User: A histidine on a helix marks the site on this target, a dinitrogenase iron-molybdenum cofactor biosynthesis domain-containing protein from Bacteroidota. The binder is a nanobody, and numbering runs sequentially along each chain.

Target: MKKRVAIPVTNEQLSEFFGECNHYEIFGIDGKIVDRERMSLPAGTTTSELPGWLEEMGITDVITFRVNPKIIHLFASKKVNLFVGVPVNSPEVLIEEYLQGKLESDEKIIREITYSTKKIDV

Starting nanobody: DVQLVESGGGLVQPGGSLRLSCAASGDISKFLFMGWYRQAPGKQRELVATIYSSGDLDYADSVKGRFTISRDNAKNTVYLQMNSLRPEDTAVYYCNAWSLIATSGRSNYWGQGTLVTVSS

Predicted starting complex, target first:
């Protein structure tokens, strides 16, 4: 099945916080990269609305660093696969790691998210 | 790779009780959360209850006070105790888990579901 992978970007790199990015880089995948586009966040959209919006835009996968556990839960109820705790890097590096099945979570970030099950104010 | 198997569904009268079980093939202490969703025919899957690795609990408003989620880490099993059942609770109940480690590019897991029918 074809994939559309969204990477939230700030200053040319994966955004440190899911809901705070300049834009999304969207990669179309059909065994390899077949498309790349930039997509701006909708004006006035809250972080809790983003999982639904990304699903509506046909996004199948999202790569993130830090994200609130309640937001992770919202993705779980959508047809969107979410990578969490992926170390910050450029979209180009991350999408190649995605294609090779080499994306890995940073254990320190995963522990941070685990210890903070409360809402993150980002 | 994680497998989740639900059990405990069945036919019950309104006001009755059921206890659902979700057995995991792996160590459930490695999940950020586990929980239960339900889906009635022709409707979207909706969240019912969640238990987080911290021990915190969360419930849908429609089930608060009637359903209780719990876990037994030694048995790698999560439970949903459903009391005061109503016809509106009729659905396929799915176990869901989110792994803390996404080494295969997948961290969200679903069981195949167990049917609960509340018949007036």
């Amino acid at each position: 099945m074809k994939k559309r992978v969204a990477i939230p970007v700030t200053n040319e790199q994966l955004s440190e916080f899911f809901g705070e990015c300049n834009h999304y880089e969207i990669f179309g995948i059909d065994g390899k990269i077949v498309d790349r586009e930039r997509m701006s966040l909708p004006a006035g959209t809250t972080t809790s609305e983003l999982p639904g919006w990304l699903e509506e835009m046909g996004i199948t996968d999202v790569i993130t660093f830090r994200v609130n556990p309640k937001i992770i839960h919202l993705f779980a109820s959508k047809k969107v696969n979410l990578f969490v705790g992926v170390p910050v890097n450029s979209p180009e590096v991350l999408i190649e790691e995605y294609l090779q099945g080499k994306l890995e979570s940073d254990e320190k970030i995963i522990r941070e998210i685990t210890y903070s099950t409360k809402k993150i104010d980002v | 790779d994680v497998q989740l198997v639900e059990s405990g569904g069945g036919l019950v009268q309104p006001g009755g009780s059921l206890r659902l079980s979700c057995a995991a093939s792996g160590d459930i202490s490695k999940f950020l959360f586990m929980g239960w969703y339900r889906q009635a025919p022709g409707k979207q899957r909706e969240l019912v209850a969640t238990i987080y690795s911290s021990g915190d609990l969360d419930y849908a408003d429609s089930v608060k006070g009637r359903f209780t989620i719990s876990r037994d880490n030694a048995k790698n099993t999560v439970y949903l105790q459903m009391n005061s059942l109503r016809p509106e609770d009729t659905a396929v109940y799915y176990c869901n888990a989110w792994s803390l480690i996404a080494t295969s590019g997948r961290s969200n897991y679903w069981g195949q579901g167990t049917l609960v029918t509340v018949s007036s």

Expert: Every complex here is a computer model, so the outcomes are predictions too, not measurements. Each round tests swaps in the nanobody against the reference, the best design so far.

User: Does alanine 102 to arginine, in CDR3, give the target a stronger partner?

Expert: Yes, a far stronger predicted partner. The starting nanobody has no reliable pose, whereas Arg102 hydrogen-bonds to the target's Asn81 and Leu82 backbone and lies against Phe83. Its long, polar-tipped side chain probably anchors the loop to this strand. This becomes the reference.

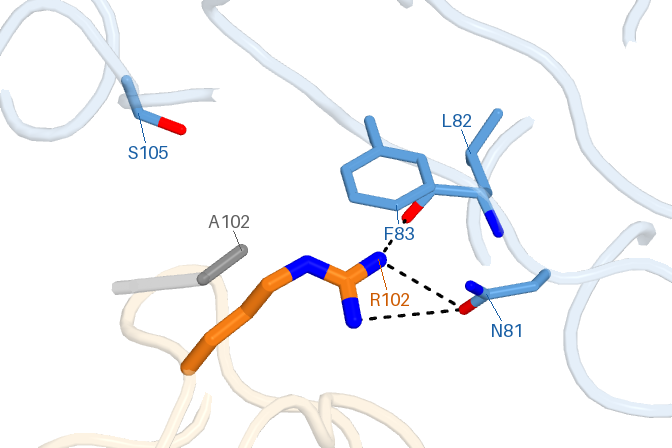
Alanine 102 (gray) to arginine (orange), with target Asn81, Leu82 and Phe83 (blue). The close-ups each come from a single predicted structure, whose polar contacts are dashed; the text counts only contacts that most of the models share.

User: Is threonine 50 to glutamate with leucine 100 to tyrosine better, worse or a tie?

Expert: Far worse, by prediction. In the reference, CDR2's Thr50 touches and hydrogen-bonds to target His73, while CDR3's Leu100 nestles against target Val84, Ile110 and Ile113. The variant has no dependable pose; added charge or bulk could be responsible.

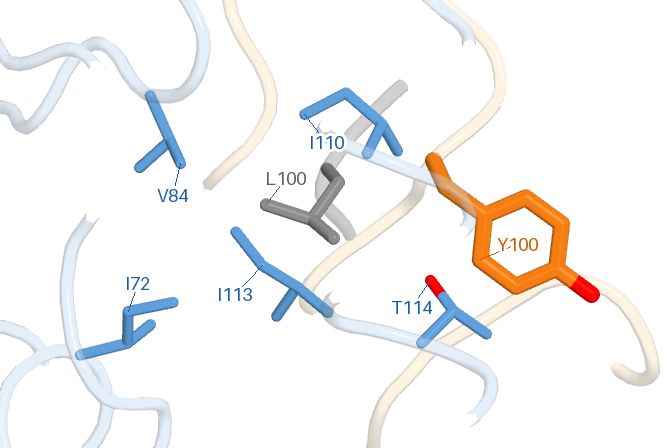
Leucine 100 to tyrosine, with target Val84, Ile110 and Ile113.

User: Does valine suit that CDR3 anchor: is arginine 102 to valine a stronger binder or a weaker one?

Expert: A much weaker one in the model, with no convincing placement. Valine's short side chain cannot form arginine's hydrogen bonds to target Asn81 and Leu82, a likely cause.

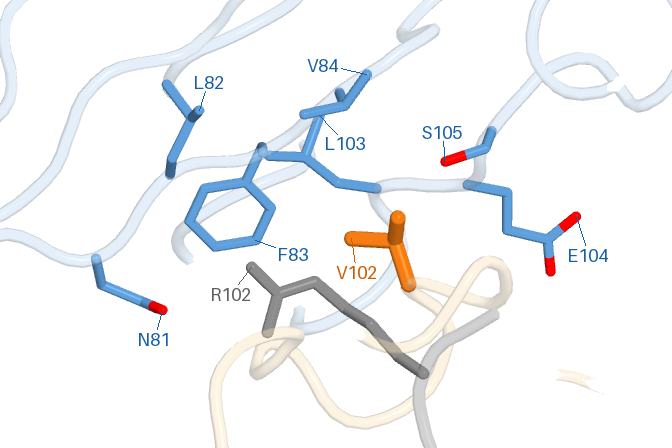
Arginine 102 to valine, with target Asn81, Leu82 and Phe83.

User: Does isoleucine 101 to arginine make the binder stickier?

Expert: Yes, it is predicted to be stickier. CDR3's Ile101 makes no lasting contact, but Arg101 forms a salt bridge with target Glu107 and rests on Ile110. That charge pairing seems to outweigh framework Tyr37 losing contact with target His73. The reference now carries both arginines.

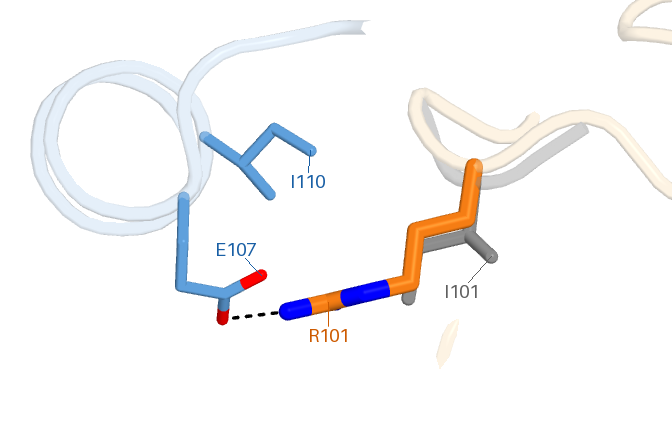
Isoleucine 101 to arginine, with target Glu107 and Ile110.

User: Does serine 53 to alanine compromise recognition?

Expert: Yes, predicted recognition suffers. CDR2's Ser53 hydrogen-bonds to the backbone of target Thr114. Alanine merely leans on that residue, perhaps too little to repay the lost bond.

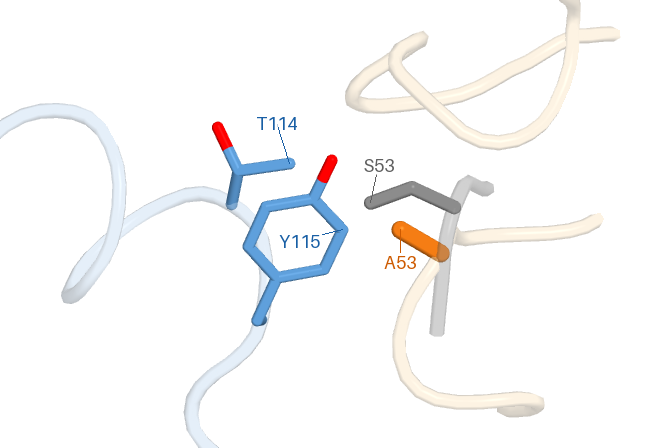
Serine 53 to alanine, with target Thr114 and Tyr115.

User: Does tyrosine 52 to leucine with serine 53 to glycine yield a stronger partner?

Expert: No, a far weaker predicted one, without a trustworthy pose. The pair removes CDR2's aromatic ring from target Pro69 and His73 and the hydroxyl bonded to target Thr114. Either loss could matter.

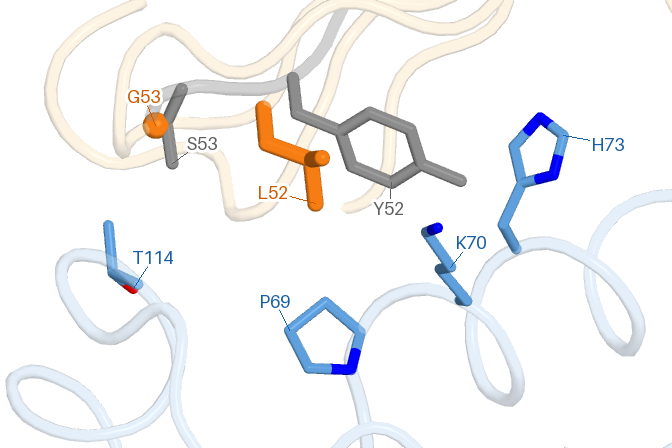
Tyrosine 52 to leucine and serine 53 to glycine, with target Pro69, His73 and Thr114.

User: How would you tag phenylalanine 33 to tyrosine: better, worse or tie?

Expert: Much worse, as computed. CDR1's Phe33 sits against target Ile72, His73 and Ala76; tyrosine keeps only His73. The binder's Trp98 also leaves target Val84, and its Arg101 loses both partners. The added hydroxyl may not fit this snug, largely nonpolar spot.

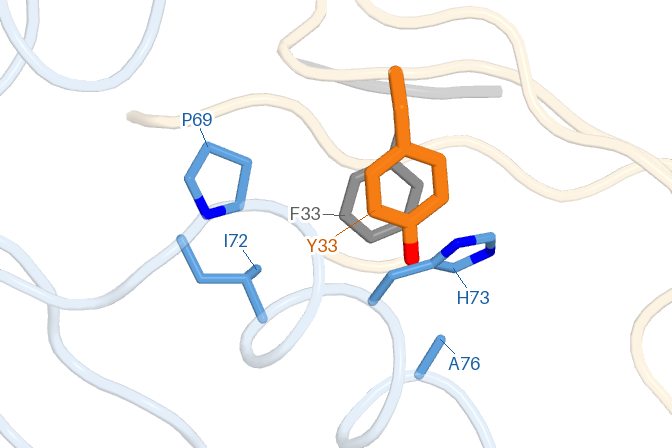
Phenylalanine 33 to tyrosine, with target Ile72, His73 and Ala76.

User: Which describes arginine 102 to leucine, stronger or weaker?

Expert: Far weaker in predicted binding, with no reliable pose. Leucine is larger than valine but equally unable to hydrogen-bond to target Asn81 and Leu82, so nonpolar bulk seems insufficient.

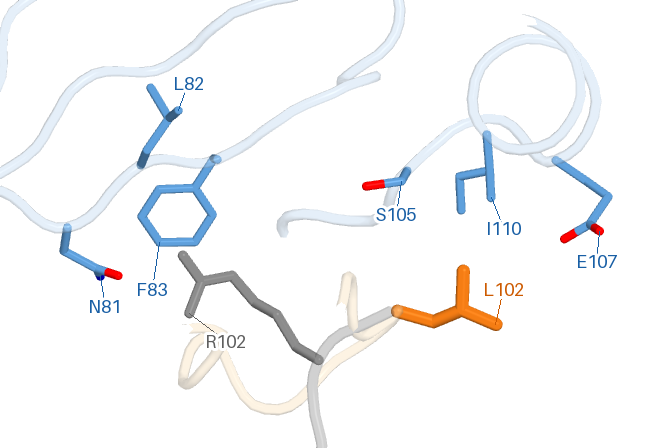
Arginine 102 to leucine, laid onto the reference pose, with target Asn81, Leu82 and Phe83.

User: Is the binder stickier with phenylalanine 33 to asparagine plus threonine 50 to isoleucine?

Expert: No, it is expected to be much less sticky, and its placement is uncertain. It gives up both the ring against target Ile72, His73 and Ala76 and the hydroxyl bonded to His73. Their effects cannot be separated.

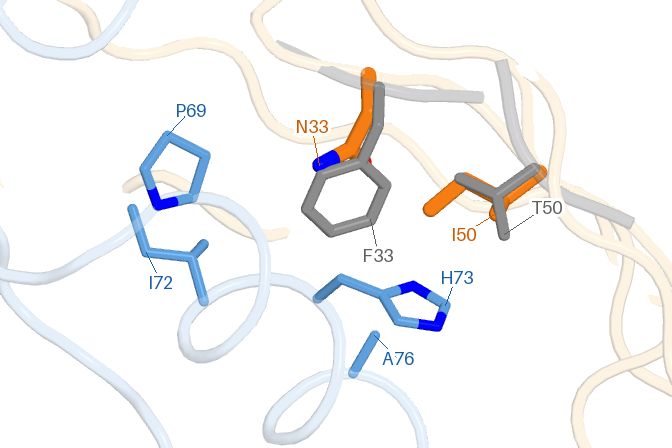
Phenylalanine 33 to asparagine and threonine 50 to isoleucine, with target Ile72, His73 and Ala76.

User: Does arginine 102 to alanine impair recognition?

Expert: Yes, severely in the prediction. Even with Arg101 present, no dependable pose emerges, suggesting that the contacts with target Asn81, Leu82 and Phe83 remain essential.

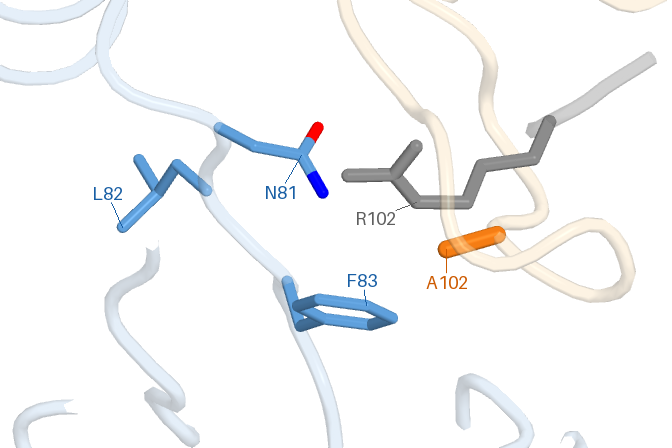
Arginine 102 to alanine, with target Asn81, Leu82 and Phe83.

User: Does tryptophan 98 to tyrosine with leucine 100 to alanine make a stronger partner?

Expert: No, a far weaker modelled one. CDR3's Trp98 covers target Ile72, Ala76, Leu82 and Val84; tyrosine keeps Ile72 and Val84 and hydrogen-bonds to the Leu82 backbone. Ala100 retains only target Ile110 of leucine's partners. The pose moves, and the binder's Arg102 loses target Asn81. Together, the smaller side chains probably underfill this hydrophobic patch.

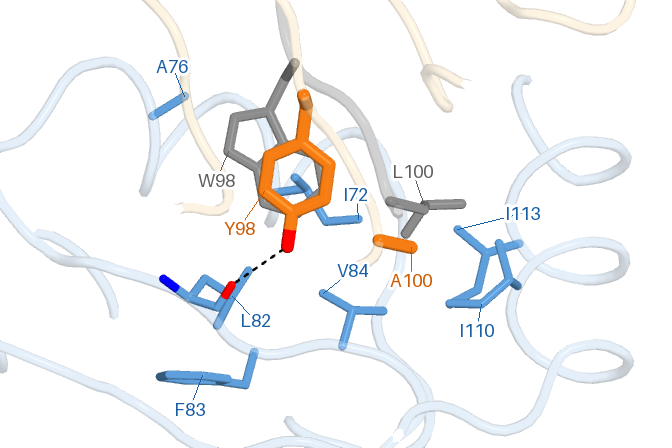
Tryptophan 98 to tyrosine and leucine 100 to alanine, with target Ile72, Val84 and Ile110.

User: Better, worse or tie for serine 107 to glycine?

Expert: Worse, by prediction. CDR3's Ser107 only grazes target Leu82, so losing that contact explains little. The binder shifts, gaining hydrogen bonds to target His73 but losing Arg101's salt bridge and some packing. Glycine may loosen the loop.

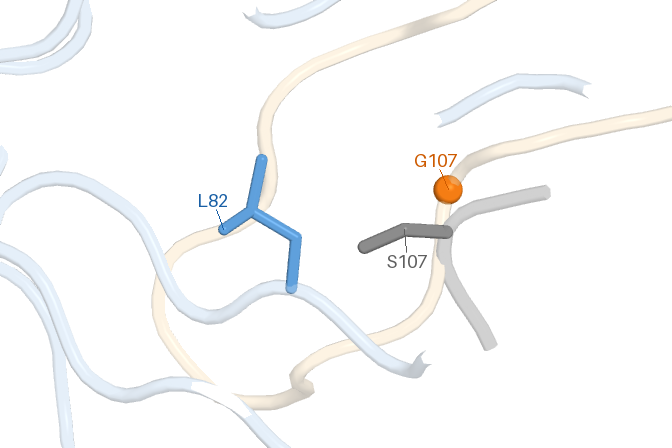
Serine 107 to glycine, with target Leu82.

User: Is arginine 102 to lysine with asparagine 108 to glutamine stronger or weaker?

Expert: Much weaker, as modelled. Lys102 lies against target Glu104 instead of Asn81, Leu82 and Phe83. CDR3's Asn108 touches target Ala76 and hydrogen-bonds to its backbone, while the longer glutamine just brushes Ala76 and Val80. The pose changes and the binder's Arg101 loses its contacts. Similar chemistry evidently falls short, though neither swap is isolated.

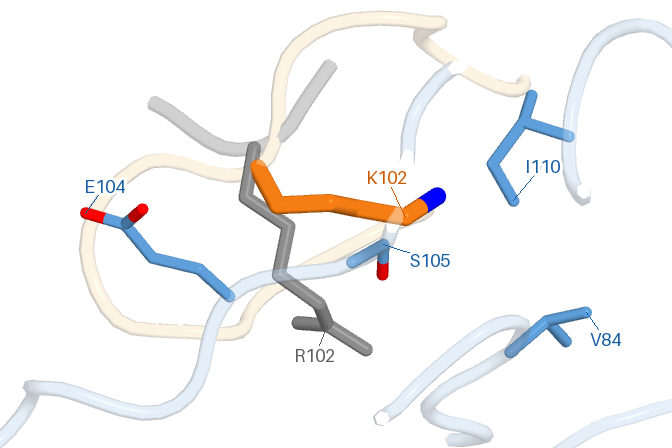
Arginine 102 to lysine, with the old binder laid onto the new pose, beside target Glu104 and Ser105.

User: Does tyrosine 52 to histidine with arginine 101 to glutamine add stickiness?

Expert: No, predicted stickiness drops sharply, and no pose is convincing. Histidine offers target Pro69 and His73 a smaller ring, and neutral glutamine cannot form a salt bridge with target Glu107. Both may contribute.

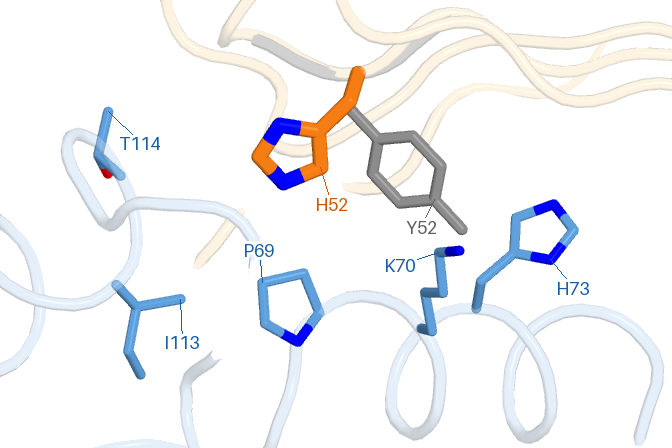
Tyrosine 52 to histidine, laid onto the reference pose, with target Pro69 and His73.

User: Does leucine 32 to valine compromise recognition?

Expert: Yes, computed recognition declines. CDR1's Leu32 reaches target Pro69, Ile72 and Ile113; valine meets Pro69 and Thr114, apparently too short for the isoleucines. The binder's Arg102 also takes over target Glu107 from Arg101 and releases Asn81.

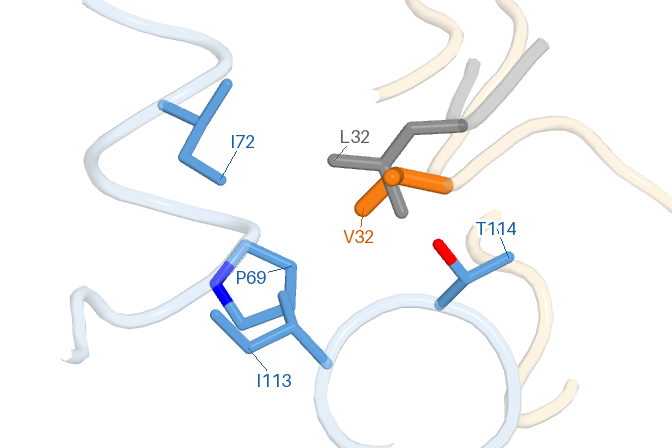
Leucine 32 to valine, with target Pro69, Ile72, Ile113 and Thr114.

User: Does asparagine 96 to glutamine with asparagine 108 to tyrosine give a stronger partner?

Expert: No, a far weaker predicted one. Either residue at CDR3 position 96 only skims the target. Tyr108 gives up the bond to target Ala76 for faint contact with Lys78, Lys79 and Val80. Hydrogen bonds form elsewhere, but the binder's Leu32, Trp98 and Leu100 each lose a hydrophobic contact, which may cost more.

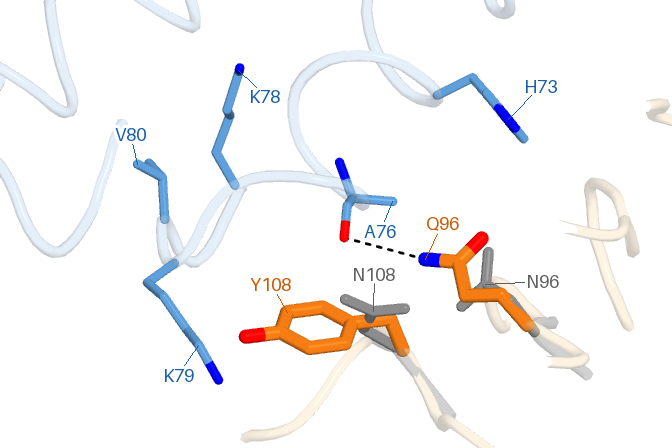
Asparagine 96 to glutamine and asparagine 108 to tyrosine, with target His73, Ala76 and Lys79.

User: And the tag for serine 53 to valine with aspartate 56 to valine?

Expert: Far better, by prediction. In CDR2, Val53 trades serine's bond to target Thr114 for packing on Thr117, and Val56 meets target Ile120, where aspartate has no steady contact. The binder's Leu32 and Tyr52 leave target Pro69 for Thr117, with Tyr52 also reaching Ile120. The new nonpolar contacts plausibly repay the lost bond, though neither swap earns credit alone. Both join the reference.

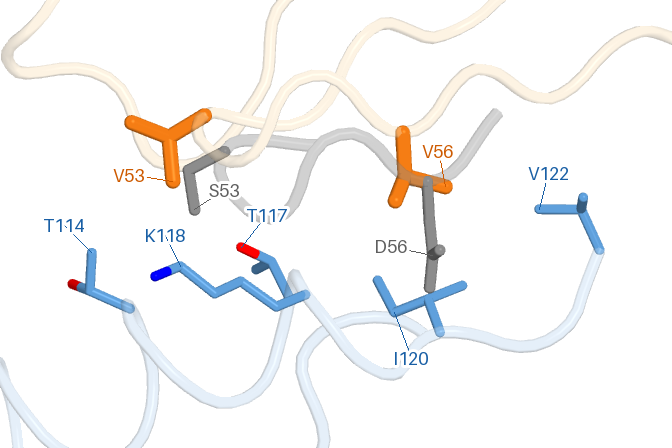
Serine 53 to valine and aspartate 56 to valine, with target Thr114, Thr117 and Ile120.

User: Which design is best overall?

Expert: That one, with Val53, Val56, Arg101 and Arg102. It has a confidently modelled interface and far better predicted binding than the start.

Final nanobody: DVQLVESGGGLVQPGGSLRLSCAASGDISKFLFMGWYRQAPGKQRELVATIYVSGVLDYADSVKGRFTISRDNAKNTVYLQMNSLRPEDTAVYYCNAWSLRRTSGRSNYWGQGTLVTVSS

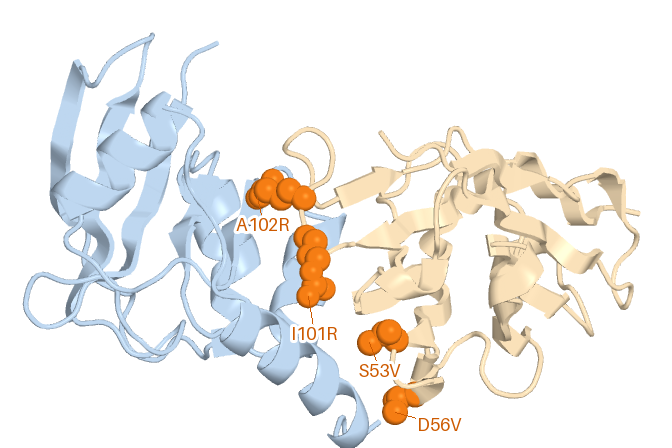
The final complex, with the target pale blue, the binder pale orange and changed side chains as orange spheres.

User: What does this target want from a binder?

Expert: The predictions favor a hydrophobic core with polar anchors around it. The binder's Leu32, Phe33, Trp98 and Leu100 cover target Ile72, Ala76, Val84, Ile110 and Ile113. Arginine at binder position 102 holds the target's Asn81 to Phe83 strand, and another at 101 pairs with target Glu107. The binder's compact, polar Thr50 and Asn108 hydrogen-bond to target His73 and Ala76. In CDR2, aromatic Tyr52 and the paired valines cover target Thr117 and Ile120, while Ser54 hydrogen-bonds to Thr117.

The models disfavor nonpolar residues at binder position 102, a hydroxyl on Phe33, shrinking the core side chains, alanine at 53 and glycine at 107. Support for keeping binder positions 50, 52, 98, 100 and 108 unchanged is less direct, since it comes from paired swaps.